The starting design is a 79-residue minibinder that lays two helices against the pyrin domain of rat NLRP3 (NACHT, LRR and PYD domains-containing protein 3).

Here is the target: MKMMSVRCKLAQYLEDLEDVDLKKFKMHLEDYPPEKGCVPIPRGQMEKADHLDLATLMIDFNGEEKAWGMAVWIFAAINRRDLWEKAKKDQPE

And here is the binder: SRIERAANAINDLLFEEEKEAMQEIRRLAEEAGGSEEAREIAAEAIAELHDITGELTEIVFSAASRLEELEEELGGSNQ

Here is the predicted structure of the unmutated complex.
Amino acid sequence: MKMMSVRCKLAQYLEDLEDVDLKKFKMHLEDYPPEKGCVPIPRGQMEKADHLDLATLMIDFNGEEKAWGMAVWIFAAINRRDLWEKAKKDQPE
Amino acid sequence: SRIERAANAINDLLFEEEKEAMQEIRRLAEEAGGSEEAREIAAEAIAELHDITGELTEIVFSAASRLEELEEELGGSNQ
């Protein structure tokens, strides 16, 4: 049985975001409260990132657990309840 | 759906208010002197507010999902 990597799973969810939602996602990622201790992704890299790049950057900068939690929170923030529900259920251990 | 639009409106308000409150908490820390201690107190409050906002969102989104399921059970699939 083949297990999909966290990076691939995250990219798959992000691929469901059309341009407007992806822009909103990036805005919330940039504004994510620094008080949560997350490492910010440089704006230049984030602005140029497609869906796979973004999944890679999120994990590279913050690790799999934080990156996934940030994604779940931001899916809620942009009113993607469908993605929020699926990502919560699919959360890696 | 009407349930989805209502849930989204409530959720938008929660995130909007959270953002404004975080900005105000940061401002209070600067007004109190901007010391490391003041900033740490503010940071703990902001981190907690972030968690609370997530909990409120879960309540709203979960309720919306449960109401949509009930609507489907009572009215069939054409809503």

The helices span a target loop running from Tyr32 to Lys36, a hydrophobic patch around Trp73 and Trp84, and polar neighbours including Asn79 and Arg81. These structures are modelled, so take every effect on binding as a prediction, not a measurement. Each candidate is made from the best design so far, the parent sequence.

We begin with Asn8→Ser, Phe15→Leu, Lys19→Arg and His50→Met. On the target, the old residues respectively touch Asn79, cover Trp73, Ala76 and Ala77, pair with Asp31, and hydrogen-bond to Tyr32 and Trp73. Put simply, this binder is predicted to stick much as before, so the parent stays. Methionine keeps histidine's packing without its hydrogen bonds, while leucine reaches only target Ala77 and the salt bridge disappears. The contacts don't explain why this costs so little.

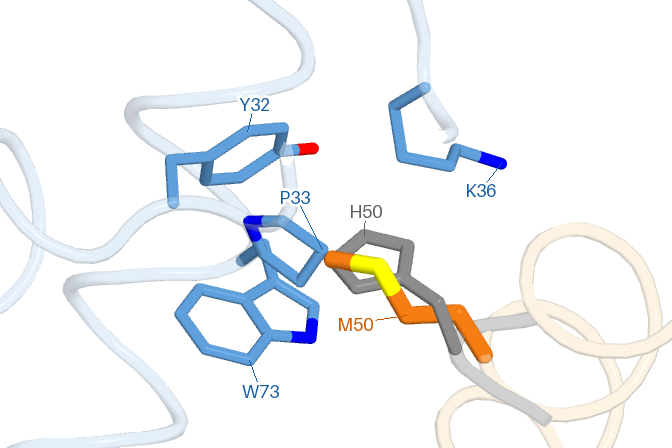
His50→Met, old side chain gray and new orange, among target Tyr32, Pro33, Lys36 and Trp73 in blue. Each close-up shows one of several predicted models, with close polar atoms joined by dashes; the text counts only contacts that most of the models share.

Next come Glu4→Asp, Ala47→Ser and His50→Phe. The glutamate only grazes target Arg81, the alanine grazes Glu35 and Lys36, and the histidine sits between the loop and Trp73. Predicted affinity improves, and this becomes the parent. Asp4 forms a salt bridge with target Arg81, Ser47 hydrogen-bonds to target Lys36, and Phe50 keeps the packing. The new polar contacts may help, but the mutations arrive together.

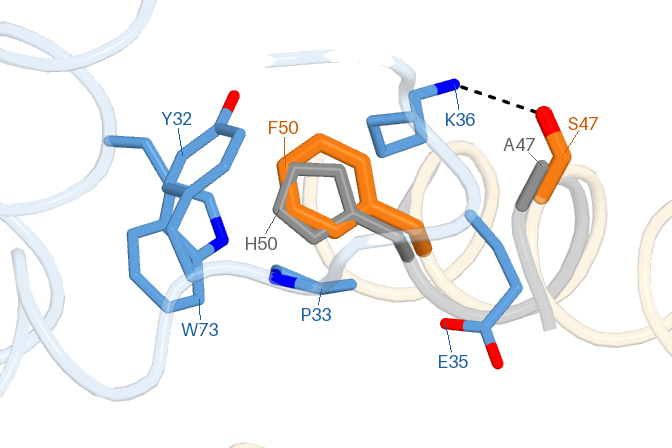
His50→Phe and Ala47→Ser beside target Tyr32, Glu35, Lys36 and Trp73.

Now Asp4→Glu, Ser47→Ala and Phe50→His reverse those changes, joined by Phe15→Tyr over target Trp73, Ala76 and Ala77. Compared with the parent, the candidate shows a loss of predicted affinity. Tyrosine covers the same patch, but the links to target Arg81 and Lys36 go, which may contribute.

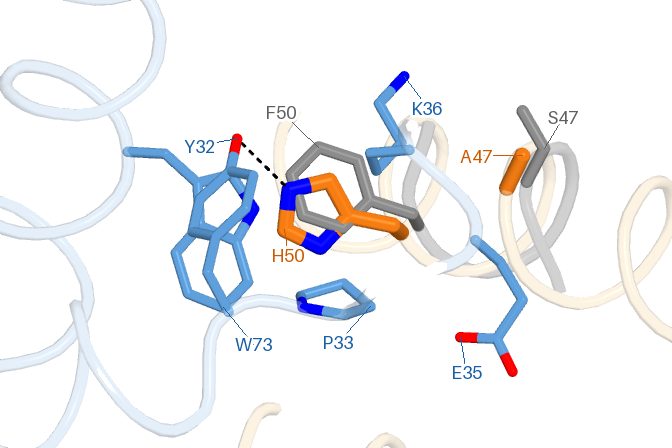
Phe50→His and Ser47→Ala beside target Tyr32, Glu35, Lys36 and Trp73.

What about Phe50→His alone, where the ring rests against target Tyr32, Pro33, Lys36 and Trp73? Simply put, the binder is expected to hold about as tightly, and Phe50 stays. Histidine regains its hydrogen bonds, suggesting that filling this space matters more than bonding within it.

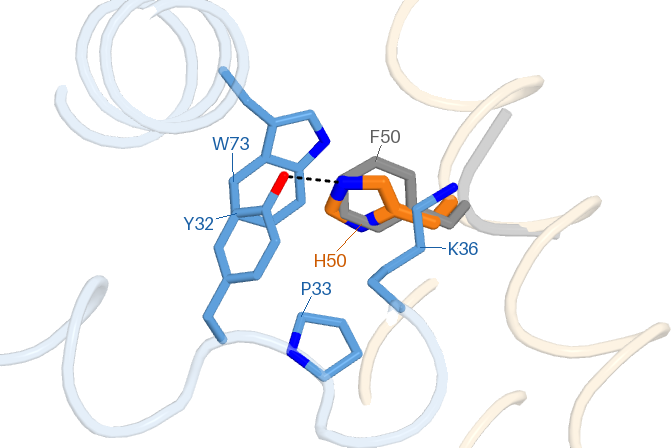
Phe50→His among target Tyr32, Pro33, Lys36 and Trp73.

Take Asp12→Ser, Glu18→Phe, Arg26→Tyr and Phe61→Trp. On the target, the old residues respectively hydrogen-bond to Asn79, brush Trp73, pair with Glu35, and lie against Ala76, Arg81 and Trp84. Computed affinity improves slightly, and we carry all four forward. Ser12 gives up the hydrogen bond, but Phe18 settles on target Pro33 and Trp73, Tyr26 leans on and hydrogen-bonds to target Glu35, and Trp61 extends to target Asn79. Broader aromatic coverage plausibly helps.

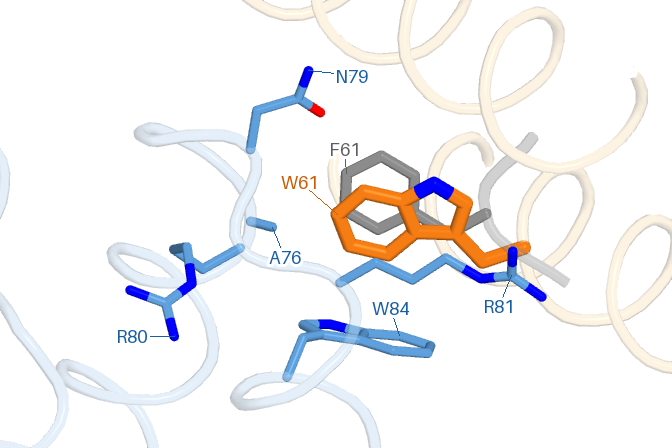
Phe61→Trp with target Ala76, Asn79, Arg81 and Trp84.

Asp4→Glu alone lengthens the acid paired with target Arg81. Against the parent sequence, modelled affinity is essentially unchanged, and Asp4 stays. The salt bridge is lost, so it appears dispensable here.

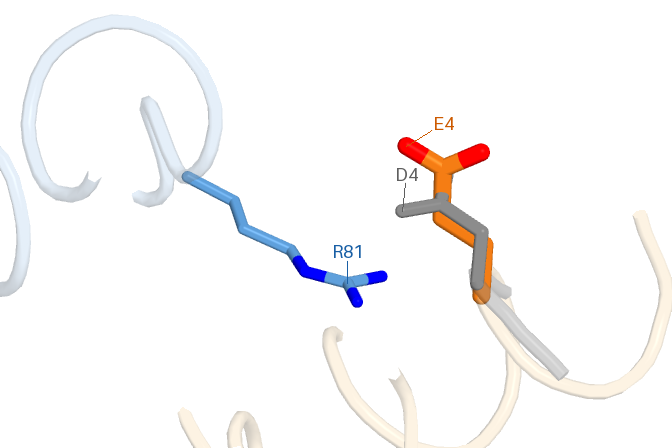
Asp4→Glu beside target Arg81.

The next candidate combines Ser12→Asp, Phe50→His, Gly54→Leu and Trp61→Phe. Serine and glycine scarcely reach target Asn79 and Trp73 respectively, while the rings lie against target Trp73 and Trp84. Put simply, it is predicted to stick far less tightly. Leu54 now presses on target Trp73, and His50 hydrogen-bonds only to target Tyr32. Crowding by leucine is a reasonable suspicion, since the other mutations restore starting residues.

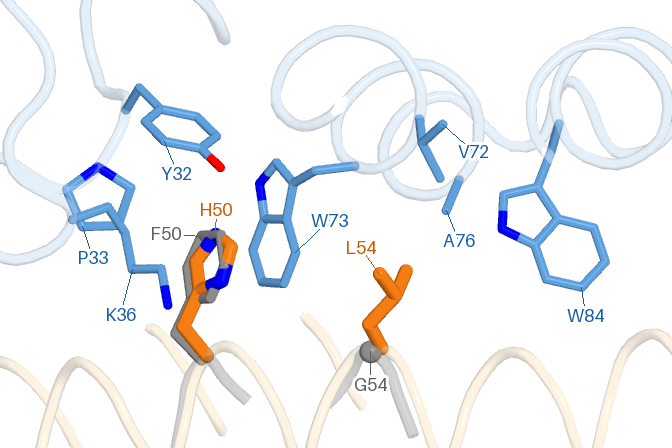
Phe50→His and Gly54→Leu with target Tyr32, Val72, Trp73 and Trp84.

Now consider Met22→Arg, Tyr26→Arg and Ser47→Ala, replacing residues that contact target Pro33, Glu35 and Lys36 respectively. Predicted affinity worsens. Arg26 pairs with target Glu35, but Arg22 hardly meets the target, the serine's hydrogen bond goes, and binder Phe18 loses its packing. A looser hold on the loop is the likely cost.

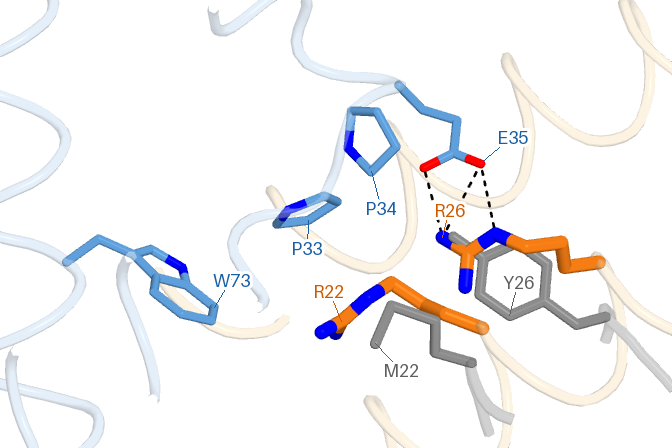
Tyr26→Arg and Met22→Arg near target Pro33, Pro34, Glu35 and Trp73.

Tyr26→Arg returns with Phe50→Pro and Ser77→Gly. The tyrosine holds target Glu35, the phenylalanine sits between the loop and Trp73, and the serine has no lasting target contact. Compared with the parent, computed affinity is about level, so the parent stays. Arg26 makes its salt bridge, and Pro50 keeps the packing, adding a backbone hydrogen bond to target Trp73. These may offset the loss of binder Ser47's hydrogen bond.

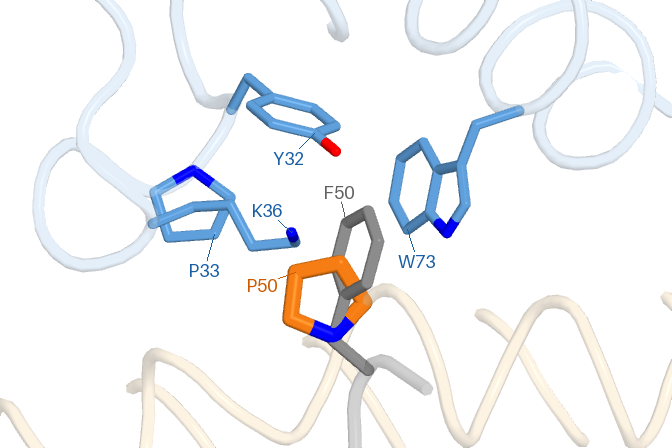
Phe50→Pro among target Tyr32, Pro33, Lys36 and Trp73.

Next are Asp4→Glu, Tyr26→Glu, Ala43→Ser and Trp61→Phe. The aspartate and tryptophan both contact target Arg81, and the tyrosine and alanine both touch target Glu35. Modelled affinity falls. Ser43 keeps its contact, but Glu26 puts a negative charge beside target Glu35, making repulsion a likely cause.

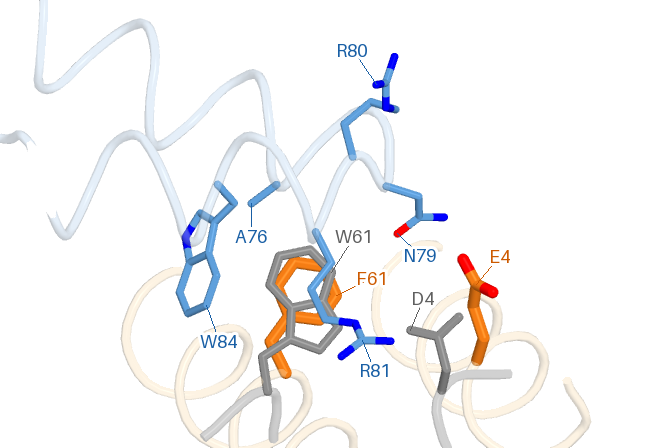
Trp61→Phe and Asp4→Glu with target Ala76, Asn79, Arg81 and Trp84.

Asp4→Glu and Trp61→Phe, both by target Arg81, now come with Leu28→Met, which lacks any steady target contact. In short, the binder should stick about as before, by prediction, and the parent stays. The salt bridge and the ring's reach to target Asn79 go at little cost, which points to binder position 26 or 43 for the previous loss.

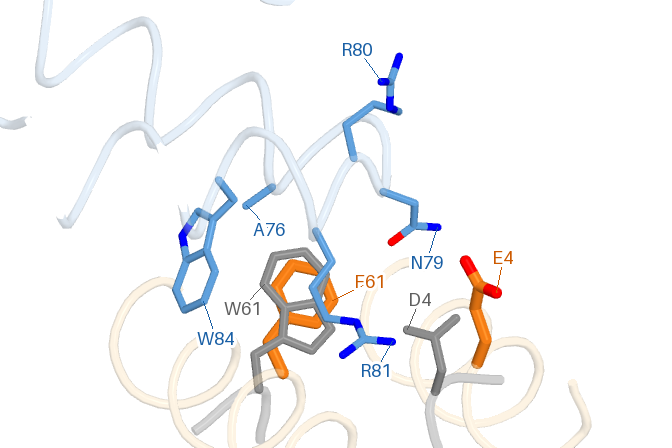
Trp61→Phe and Asp4→Glu near target Asn79, Arg80, Arg81 and Trp84.

Gly54→Ala adds a methyl group where the binder only skims target Trp73. Relative to the parent, it shows a slight gain in predicted affinity, and we keep it. The methyl rests on that tryptophan, probably filling a small gap, and alanine also suits a helix better than glycine.

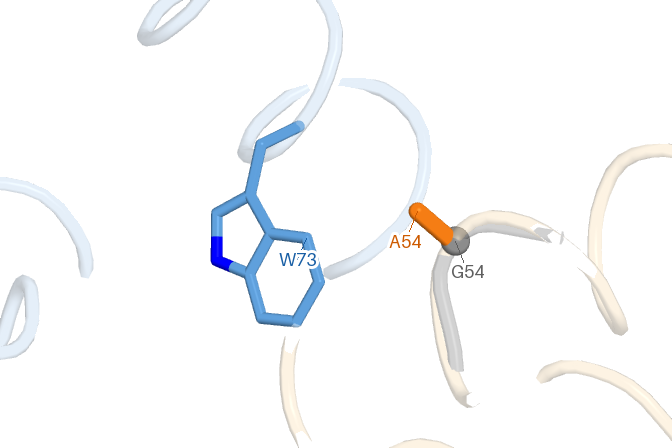
Gly54→Ala beside target Trp73.

Now take Asn11→Leu, Thr53→Trp, Ala54→Ile and Ala64→Asn. Asn11 hydrogen-bonds to the target's Asn79 and Ala76 backbone, Thr53 and Ala54 touch target Trp73, and Ala64 grazes target Arg81. Put simply, this binder is predicted to stick far less tightly. It cannot be placed reliably on the target, so we have no contacts to read. Crowding and lost hydrogen bonds are both plausible.

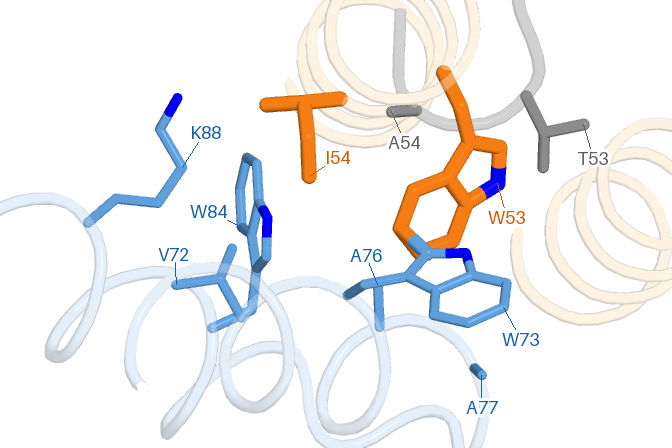
Thr53→Trp and Ala54→Ile with target Val72, Trp73, Ala76 and Trp84.

Consider Asn8→Asp, Met22→Arg and Ser47→Glu, whose old side chains or backbone engage target Asn79, Pro33 and Lys36 respectively. Predicted affinity worsens. Asp8 keeps its backbone hydrogen bond and Arg22 pairs with target Glu35, but binder Tyr26 loses hold of that glutamate. Glu47 also lies against it and makes no bond to target Lys36. Disturbed loop contacts may outweigh the new salt bridge.

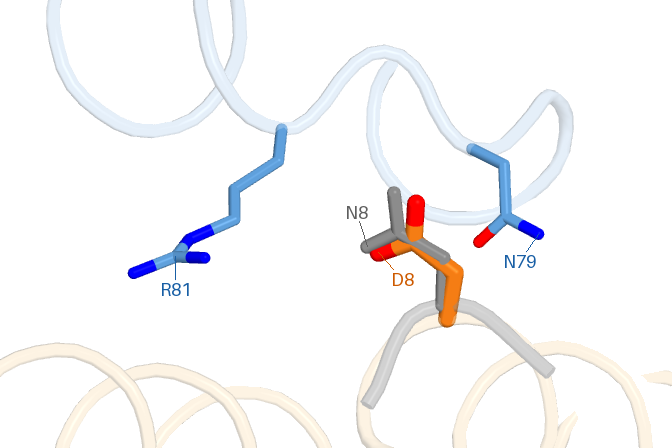
Asn8→Asp beside target Asn79 and Arg81.

The best design is therefore the Gly54→Ala candidate, which inherits Glu4→Asp, Asp12→Ser, Glu18→Phe, Arg26→Tyr, Ala47→Ser, His50→Phe and Phe61→Trp. Its interface is confidently modelled, and it is predicted to bind far better than the start.

Here is its sequence: SRIDRAANAINSLLFEEFKEAMQEIYRLAEEAGGSEEAREIAAEAISELFDITAELTEIVWSAASRLEELEEELGGSNQ

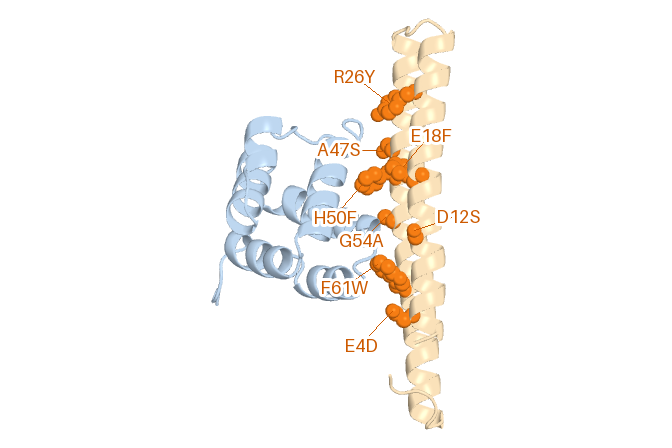
The final complex, target pale blue and binder pale orange, with side chains that differ from the start as orange spheres.

So what does this target want? The predictions favor close packing around its Trp73, supplied here by binder Phe15, Phe18, Phe50, Thr53 and Ala54, though only the alanine shows a benefit in isolation. Binder position 50 tolerates several side chains that preserve packing, and either tryptophan or phenylalanine at 61 covers target Trp84.

Along the target loop, they favor binder Met22 against Pro33, tyrosine or arginine at 26 facing Glu35, and a small hydroxyl at 47 facing Lys36. Every candidate replacing Ser47 fares worse, though always with other mutations. Binder Asn11 seems worth keeping for its hydrogen bonds, while the salt bridge from position 4 looks optional. With the same caution about combined mutations, the predictions argue against acids near target Glu35, arginine at binder position 22, and bulky side chains at 54.